The target was the polyhydroxyalkanoic acid system protein from Methylobacterium.

Target sequence: MAKQIVITVPHSLATEEVRRRLDRHTDWAKRRLEKDNIKIAIEDWHGNARGFAARALGQNVSGSLDIGEDALRLTAALPLTLGLFSPVLEAAARHYAAELLA

Starting minibinder: EKKYKFDGKEYSEKELIKLIAAGFASDDEEKYEKAVEMFRRIAKKKSLKSHVIFLKVMLEFFKKNKMPGLYEIAKEEYEEYIKKLEKEENQ

Here is the predicted structure of the unmutated complex.
């Protein structure tokens, strides 16, 4: 049983530019999350989508990032216990996305 | 002062925040599940006050678990919501 969260961040860039920014900052994002004791594995692109798997607090989180023409969509499946944290996790995701897309 | 009742005991808001954060950090499944129940009851009625309590629990939890990035984000959210709550109470 898992709670799915969906986070949509508007953007006004070409999808190729969004993808280039995400690629450029992948190592930065991994290091930033590791300082919070979150380990993340990021999969290769399949079109404009890529999956990820994270481990935090002894729990596993999986999801995908999809680049749309007008918005970046982050979908994550949270274990039921982590689902209670979803409002802060959503704020964090929007914060980091806003930094990448500025 | 509002009191919350769980299993025949009454708790202040401060007591609940500490118990919930400690329960989320616990390896004891029963304590963890009790904390989840307490938290869900607080979050059941969505209001500015309940969201501020939620953020206080998160701040305590992220501090205890040494997650400084998440702590700062939750603190920014907390400060925004406390301003909203103060505006609502002044009306």
């Amino acid at each position: 049983m898992a709670k799915q969260i969906v986070i949509t961040v508007p953007h006004s860039l070409a999808t190729e530019e969004v993808r280039r920014r995400l690629d450029r900052h992948t190592d930065w994002a991994k290091r930033r999350l590791e300082k919070d004791n979150i380990k993340i594995a990021i999969e290769d692109w399949h079109g404009n989508a890529r999956g990820f798997a994270a481990r935090a607090l002894g729990q596993n989180v999986s999801g995908s990032l999809d680049i749309g023409e007008d918005a970046l969509r982050l979908t994550a499946a949270l274990p039921l216990t982590l689902g209670l944290f979803s409002p802060v996790l959503e704020a964090a995701a929007r914060h980091y996305a806003a930094e990448l897309l500025a | 002062e509002k009191k919350y009742k769980f299993d025949g005991k009454e708790y202040s808001e401060k007591e609940l925040i500490k118990l919930i954060a400690a329960g989320f950090a616990s390896d004891d499944e029963e304590k963890y599940e009790k904390a989840v129940e307490m938290f869900r009851r607080i979050a059941k009625k969505k209001s500015l006050k309940s969201h501020v309590i939620f953020l206080k629990v998160m701040l305590e939890f992220f501090k205890k678990n040494k997650m400084p990035g998440l702590y700062e984000i939750a603190k920014e959210e907390y400060e925004e919501y406390i301003k909203k709550l103060e505006k609502e109470e002044n009306q």

All structures and changes in binding described here came from computation, not from measurement.

The first mutant swapped G to A at position 69 and L to I at position 70, in the binder's fourth helix. The starting design had no reliable pose, so neither residue had known contacts. The mutant was predicted to bind much like the start, which remained the baseline. These small changes still left the binder without a settled position.

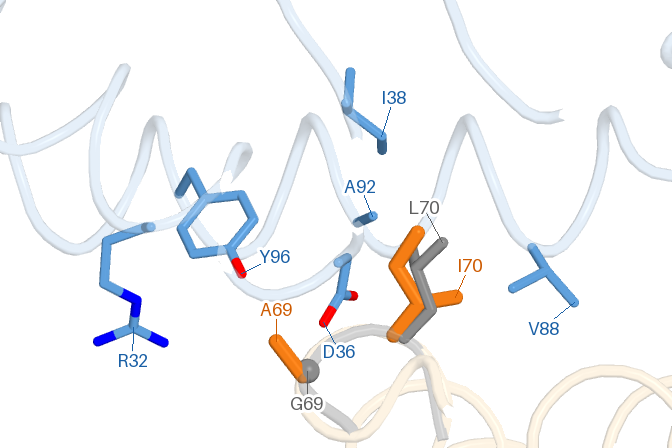
G to A at 69 and L to I at 70 near target R32, D36 and I38, with old side chains gray, new ones orange and target residues blue. In every panel, a dashed line is a polar contact in that particular model; the text counts only contacts that most of the models share.

Next came V to F at position 36, in the second helix, again with no known contacts. Predicted binding stayed where it was, and the swap was dropped. The larger ring did not produce a reliable pose either.

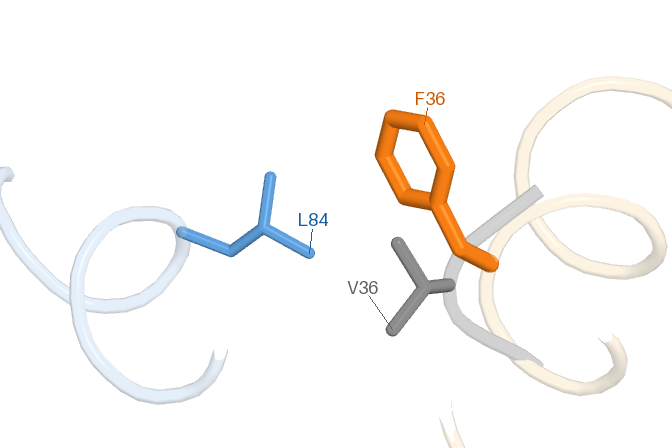
V to F at 36, with target L84.

Position 69, still without an assignable partner, then went from G to I. Predicted affinity rose as a result, and this became the baseline. The binder now had a defined pose, with I69 lying against target R32, K35 and D36 and its backbone hydrogen-bonded to D36. Isoleucine probably gave the nonpolar stems of those charged residues something to rest on, and replacing glycine may also have steadied the helix.

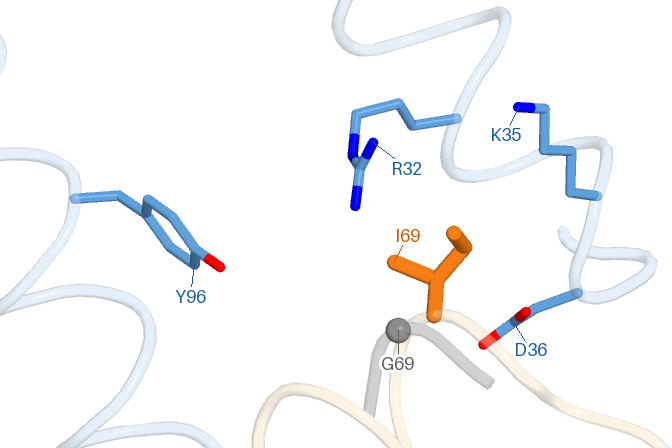
G to I at 69, with target R32, K35, D36 and Y96.

F to L at position 39 changed a second-helix residue with no lasting target contact. The mutant was predicted to bind like the baseline and was not kept. L39 grazed target L84 and binder I73 picked up target A91, apparently too little to matter.

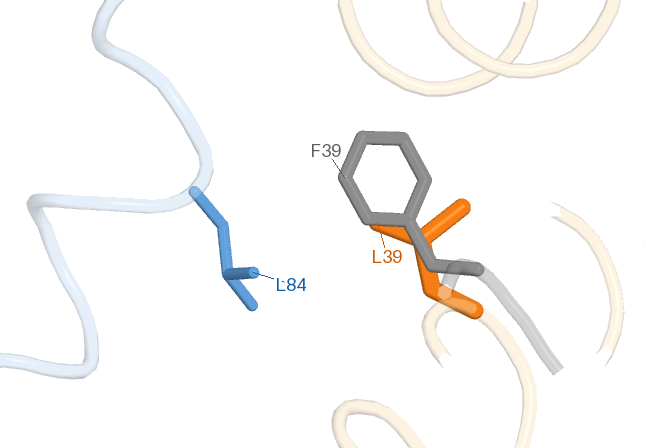
F to L at 39, with target L84.

I to V at position 69 shortened the side chain resting on target R32, K35 and D36. Modelled binding held level, and isoleucine stayed. Valine kept the same partners and the backbone hydrogen bond, so the extra carbon seemed dispensable.

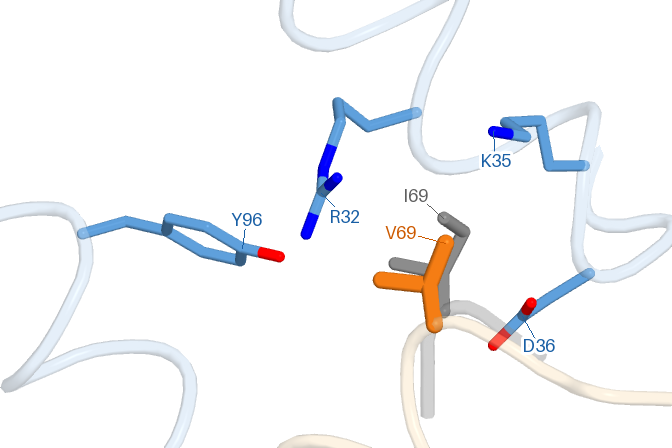
I to V at 69, with target R32, K35, D36 and Y96.

Two second-helix swaps followed, K to L at position 31 and V to S at position 36. K31 had no regular partner, while V36 sat against target L84. Predicted affinity was neither gained nor lost, and neither swap was kept. Neither new residue held a contact, and binder Y32 came off target T81, suggesting that this edge of the interface had some slack.

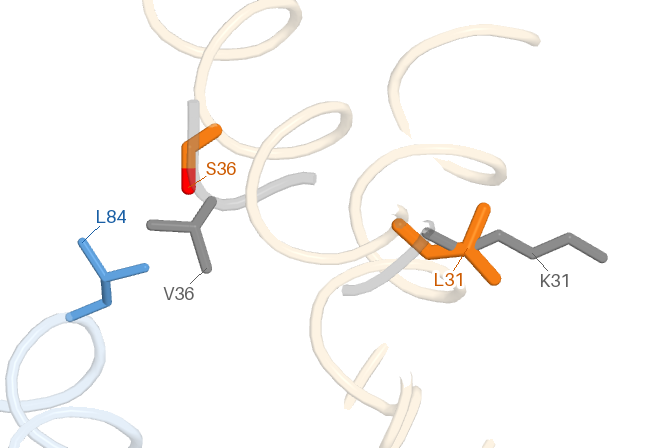
K to L at 31 and V to S at 36, with target L84.

The next mutant combined Y to F at position 32, which leaned on target T81, with E to A at position 72, which had no steady contact. It was expected to bind about as tightly as the baseline, which stood. F32 still met T81 and A72 engaged nothing, so the ring appeared sufficient for that packing.

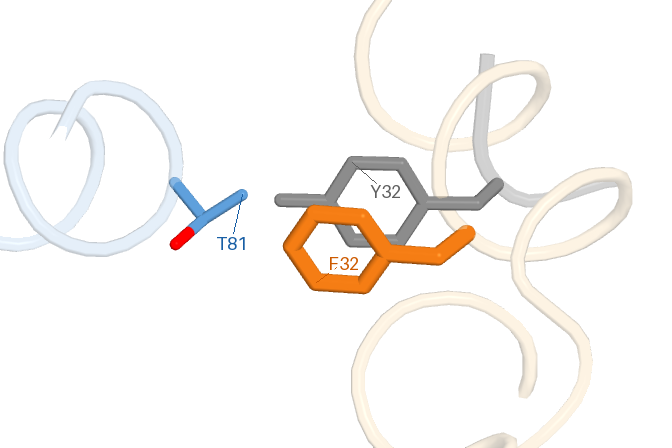
Y to F at 32, with target T81.

K to R at position 66 altered a loop residue that brushed target K35, D36 and N37. Computed binding did not move, and the swap was set aside. Arginine kept the charge and the same glancing contacts. Binder F54 also reached target L84, to no evident benefit.

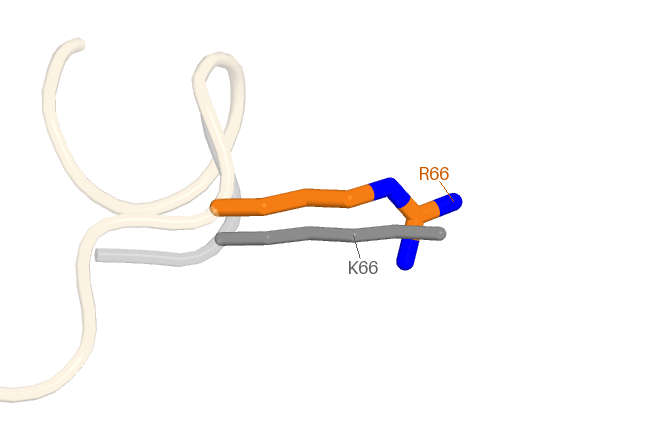
K to R at 66, with no target residue near enough to be drawn.

F to E at position 61 replaced a third-helix ring nestled against target L57 and F85. The swap caused a large loss of predicted affinity and was rejected. No reliable pose remained. A carboxylate is costly to bury against leucine and phenylalanine, and the ring had probably been an anchor.

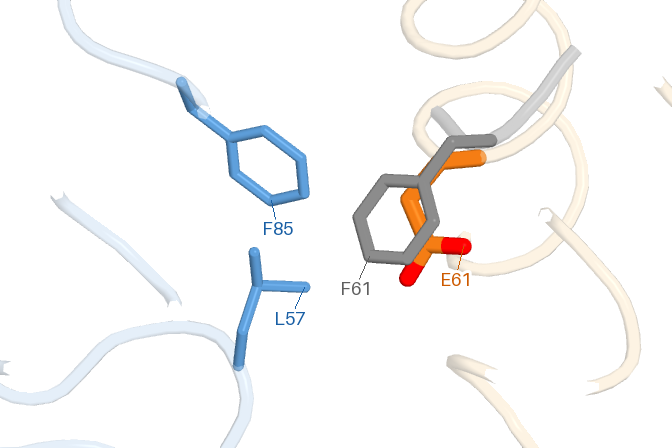
F to E at 61, with target L57 and F85.

One turn away, M to R at position 58 changed a residue lying on target F85 and V88. This mutant was predicted to bind more loosely and was discarded. The pose again became uncertain, probably because a polar, charged group suited this oily patch poorly.

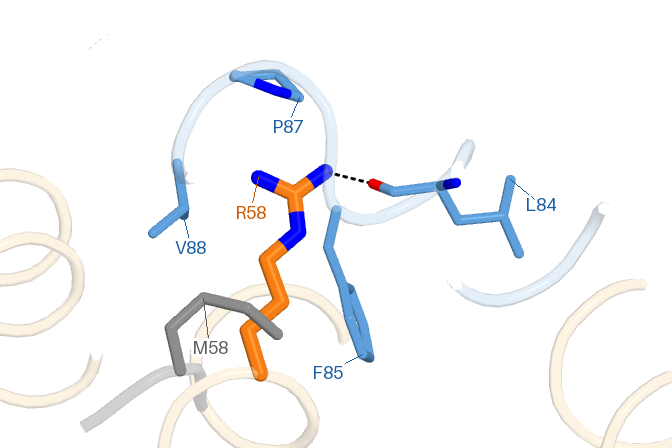
M to R at 58, with target L84, F85, P87 and V88.

L to Q at position 70 came together with E to L at position 77, both in the fourth helix. The backbone of L70 had hydrogen-bonded to target D36, and E77 had rested on target A91. Predicted binding got much worse, and the baseline stood. The mutant had no dependable pose. Glutamine can make the same backbone bond, so losing leucine's nonpolar bulk may have mattered, but the two swaps were not separated.

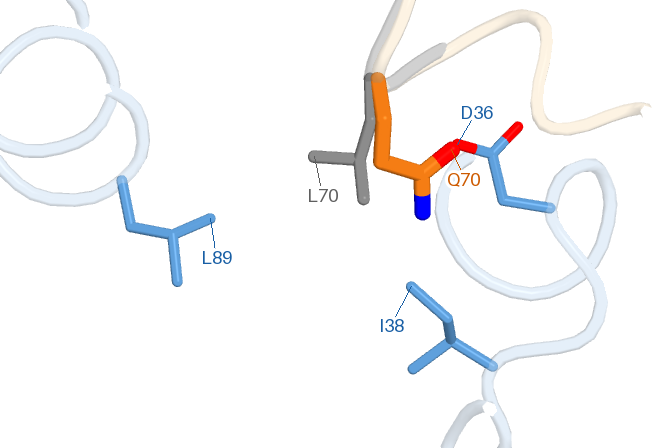
L to Q at 70, with the mutant overlaid on the baseline's pose beside target D36, I38 and L89.

L to K at position 55 was paired with E to I at position 77. L55 had skimmed target V88, and E77 lay on target A91. Predicted affinity was about unchanged, and the pair was dropped. K55 made no lasting contact, I77 kept A91, and binder F54 shifted from target P87 toward F85. Tolerance of a nonpolar residue at 77 made position 70 the likelier cause of the previous loss, without proving it.

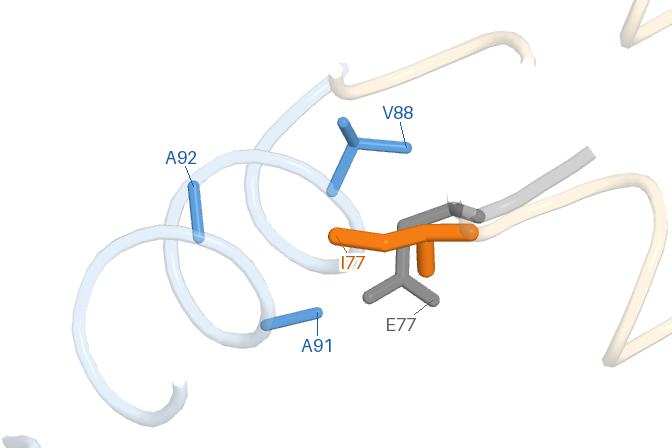
E to I at 77, with target V88, A91 and A92.

The next mutant carried A to G at position 22, in the first helix, and F to Q at position 54, in the third. A22 had no steady partner, whereas F54 pressed on target P87 and V88. It was predicted to bind more tightly, and both swaps entered the baseline. Neither new residue held the target, but binder Y32 traded packing on target T81 for a hydrogen bond, F39 met target F85, and L70 met target I38. Removing the ring may have let the binder seat better, though neither swap could be credited alone.

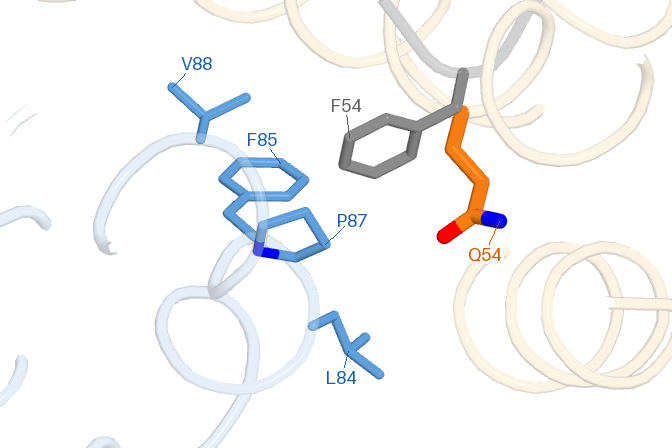
F to Q at 54, with target L84, F85, P87 and V88.

I to Y at position 69 and A to W at position 74 put two aromatics in the fourth helix. I69 had lain along target R32, K35 and D36, and A74 had no regular contact. Modelled binding stayed level, so neither was kept. Y69 packed against target W28, R32 and L33, retaining the backbone bond to D36, while W74 reached target L89 and A92. Binder V57, L70 and E77 also gained contacts, with target F85, L33 and H95 respectively. Why this added contact brought no gain was unclear.

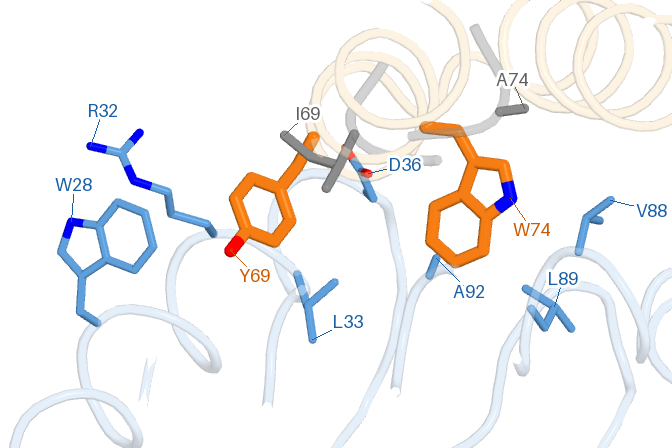
I to Y at 69 and A to W at 74, with target W28, R32, L33, D36, L89 and A92.

F to L at position 24 was combined with R to K at position 40. F24, in the first helix, covered target T81, L84 and F85, and R40, in the second, just reached L84. Predicted affinity increased, and both were carried forward. L24 kept the same partners, K40 settled against L84, and binder E76 gained a hydrogen bond to target Y96. Slimmer side chains may have allowed a closer fit, but their separate shares were unknown.

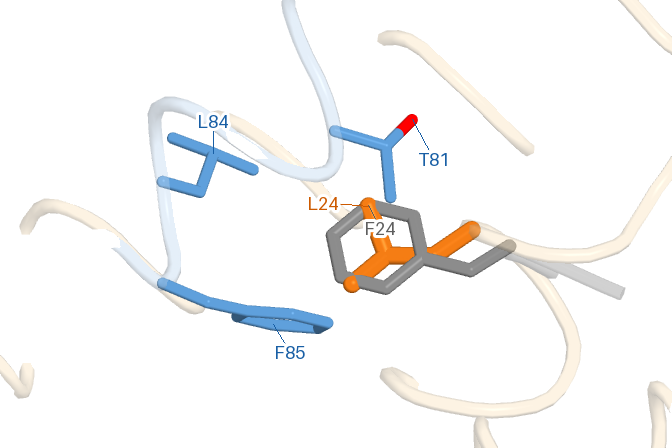
F to L at 24, with target T81, L84 and F85.

H to R at position 51 changed a third-helix residue in faint contact with target V88. The mutant was expected to bind more tightly and became the baseline. R51 only brushed target P87 and V88, so the contacts did not explain the gain.

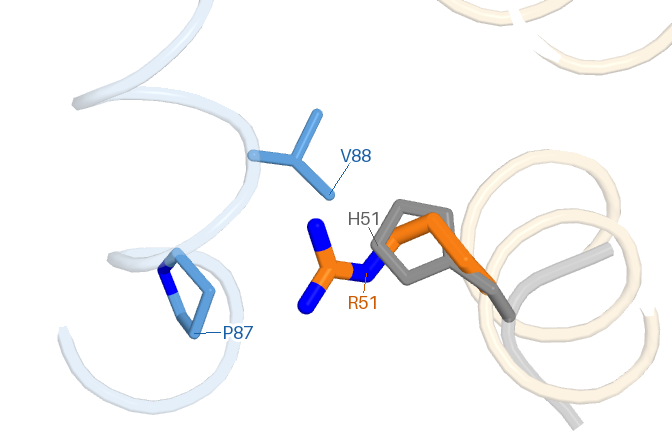
H to R at 51, with target P87 and V88.

M to N at position 58 returned to the residue on target F85 and V88. Predicted binding got far worse, and methionine stayed. N58 kept both partners, and binder R51 and I73 gained packing on target P87 and A92. However, binder L24, F39 and L55 lost their packing on target T81, F85 and V88 respectively. As with arginine, a polar group probably could not stand in for methionine on this nonpolar surface.

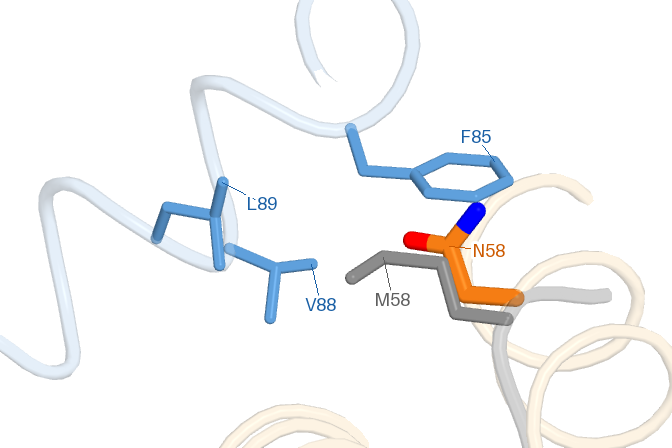
M to N at 58, with target F85, V88 and L89.

M to N at position 58 was then joined by K to T at position 40. M58 had covered target F85 and V88, and K40 had rested on target L84. The predicted loss of affinity was large, and both were rejected. T40 only grazed L84, while N58 kept its partners. The surrounding gains and losses repeated those of the previous mutant, with binder A74 also meeting target V88. Asparagine alone had done comparable harm, so little could be concluded about threonine.

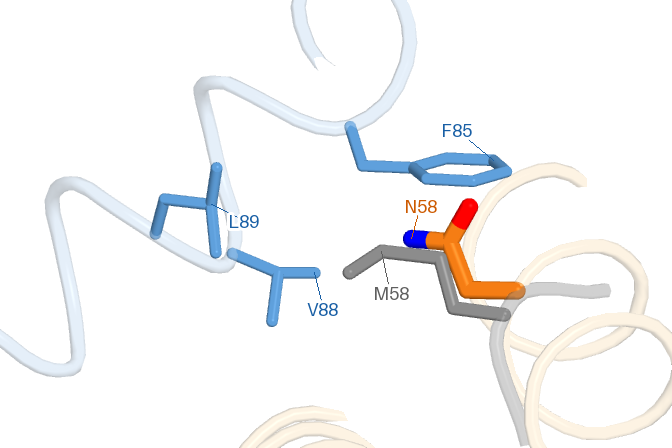
M to N at 58 in the double mutant, with target F85, V88 and L89.

Y to I at position 32 replaced the residue hydrogen-bonded to target T81. The mutant was predicted to bind more loosely and was not kept. I32 held no contact. Binder V36 gained target L80, but L24, L70 and E77 came off target T81, I38 and A92 respectively. Since phenylalanine had been tolerated on an earlier baseline, the ring's reach may have mattered as well as the hydrogen bond.

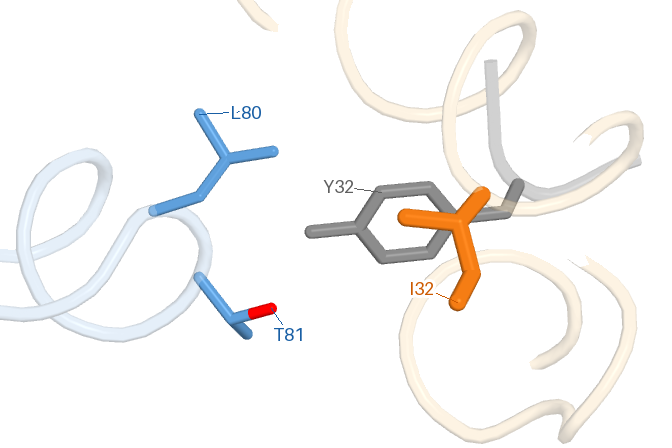
Y to I at 32, with target L80 and T81.

The best design overall carried A to G at 22, F to L at 24, R to K at 40, H to R at 51, F to Q at 54 and G to I at 69. It had a confidently modelled interface and was predicted to bind far better than the start.

Final sequence: EKKYKFDGKEYSEKELIKLIAGGLASDDEEKYEKAVEMFKRIAKKKSLKSRVIQLKVMLEFFKKNKMPILYEIAKEEYEEYIKKLEKEENQ

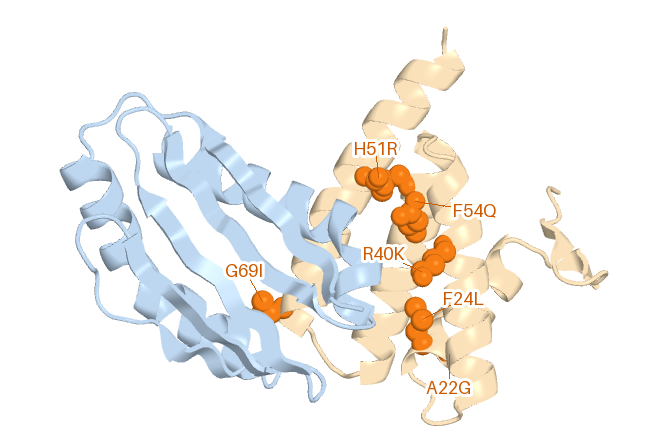
The whole final complex, with the target pale blue, the binder pale orange and side chains that differ from the start shown as orange spheres.

The predictions favored nonpolar cover for target L57, T81, L84, F85 and V88. Binder M58 and F61 mattered most clearly, with L24, V36, F39, L55 and F62 packing around them, while 36, 39 and 55 had tolerated changes on earlier baselines. Position 32 favored an aromatic able to reach target T81.

At target R32, K35, D36 and I38, the predictions favored a substantial side chain at binder 69, with isoleucine, valine and, in a double mutant, tyrosine all serving. Leucine looked worth keeping at 70, and both backbones bonded to target D36. The final model also joined binder E72 to target R32 by a salt bridge and E76 to target Y96 by a hydrogen bond, though neither interaction was tested alone.

The predictions argued against glycine at 69, isoleucine at 32 and, above all, charged or polar residues at 58 and 61. Extra bulk was no sure help: the enlarged aromatics at 69 and 74 brought no predicted gain, whereas two of the improved mutants had each given up a phenylalanine.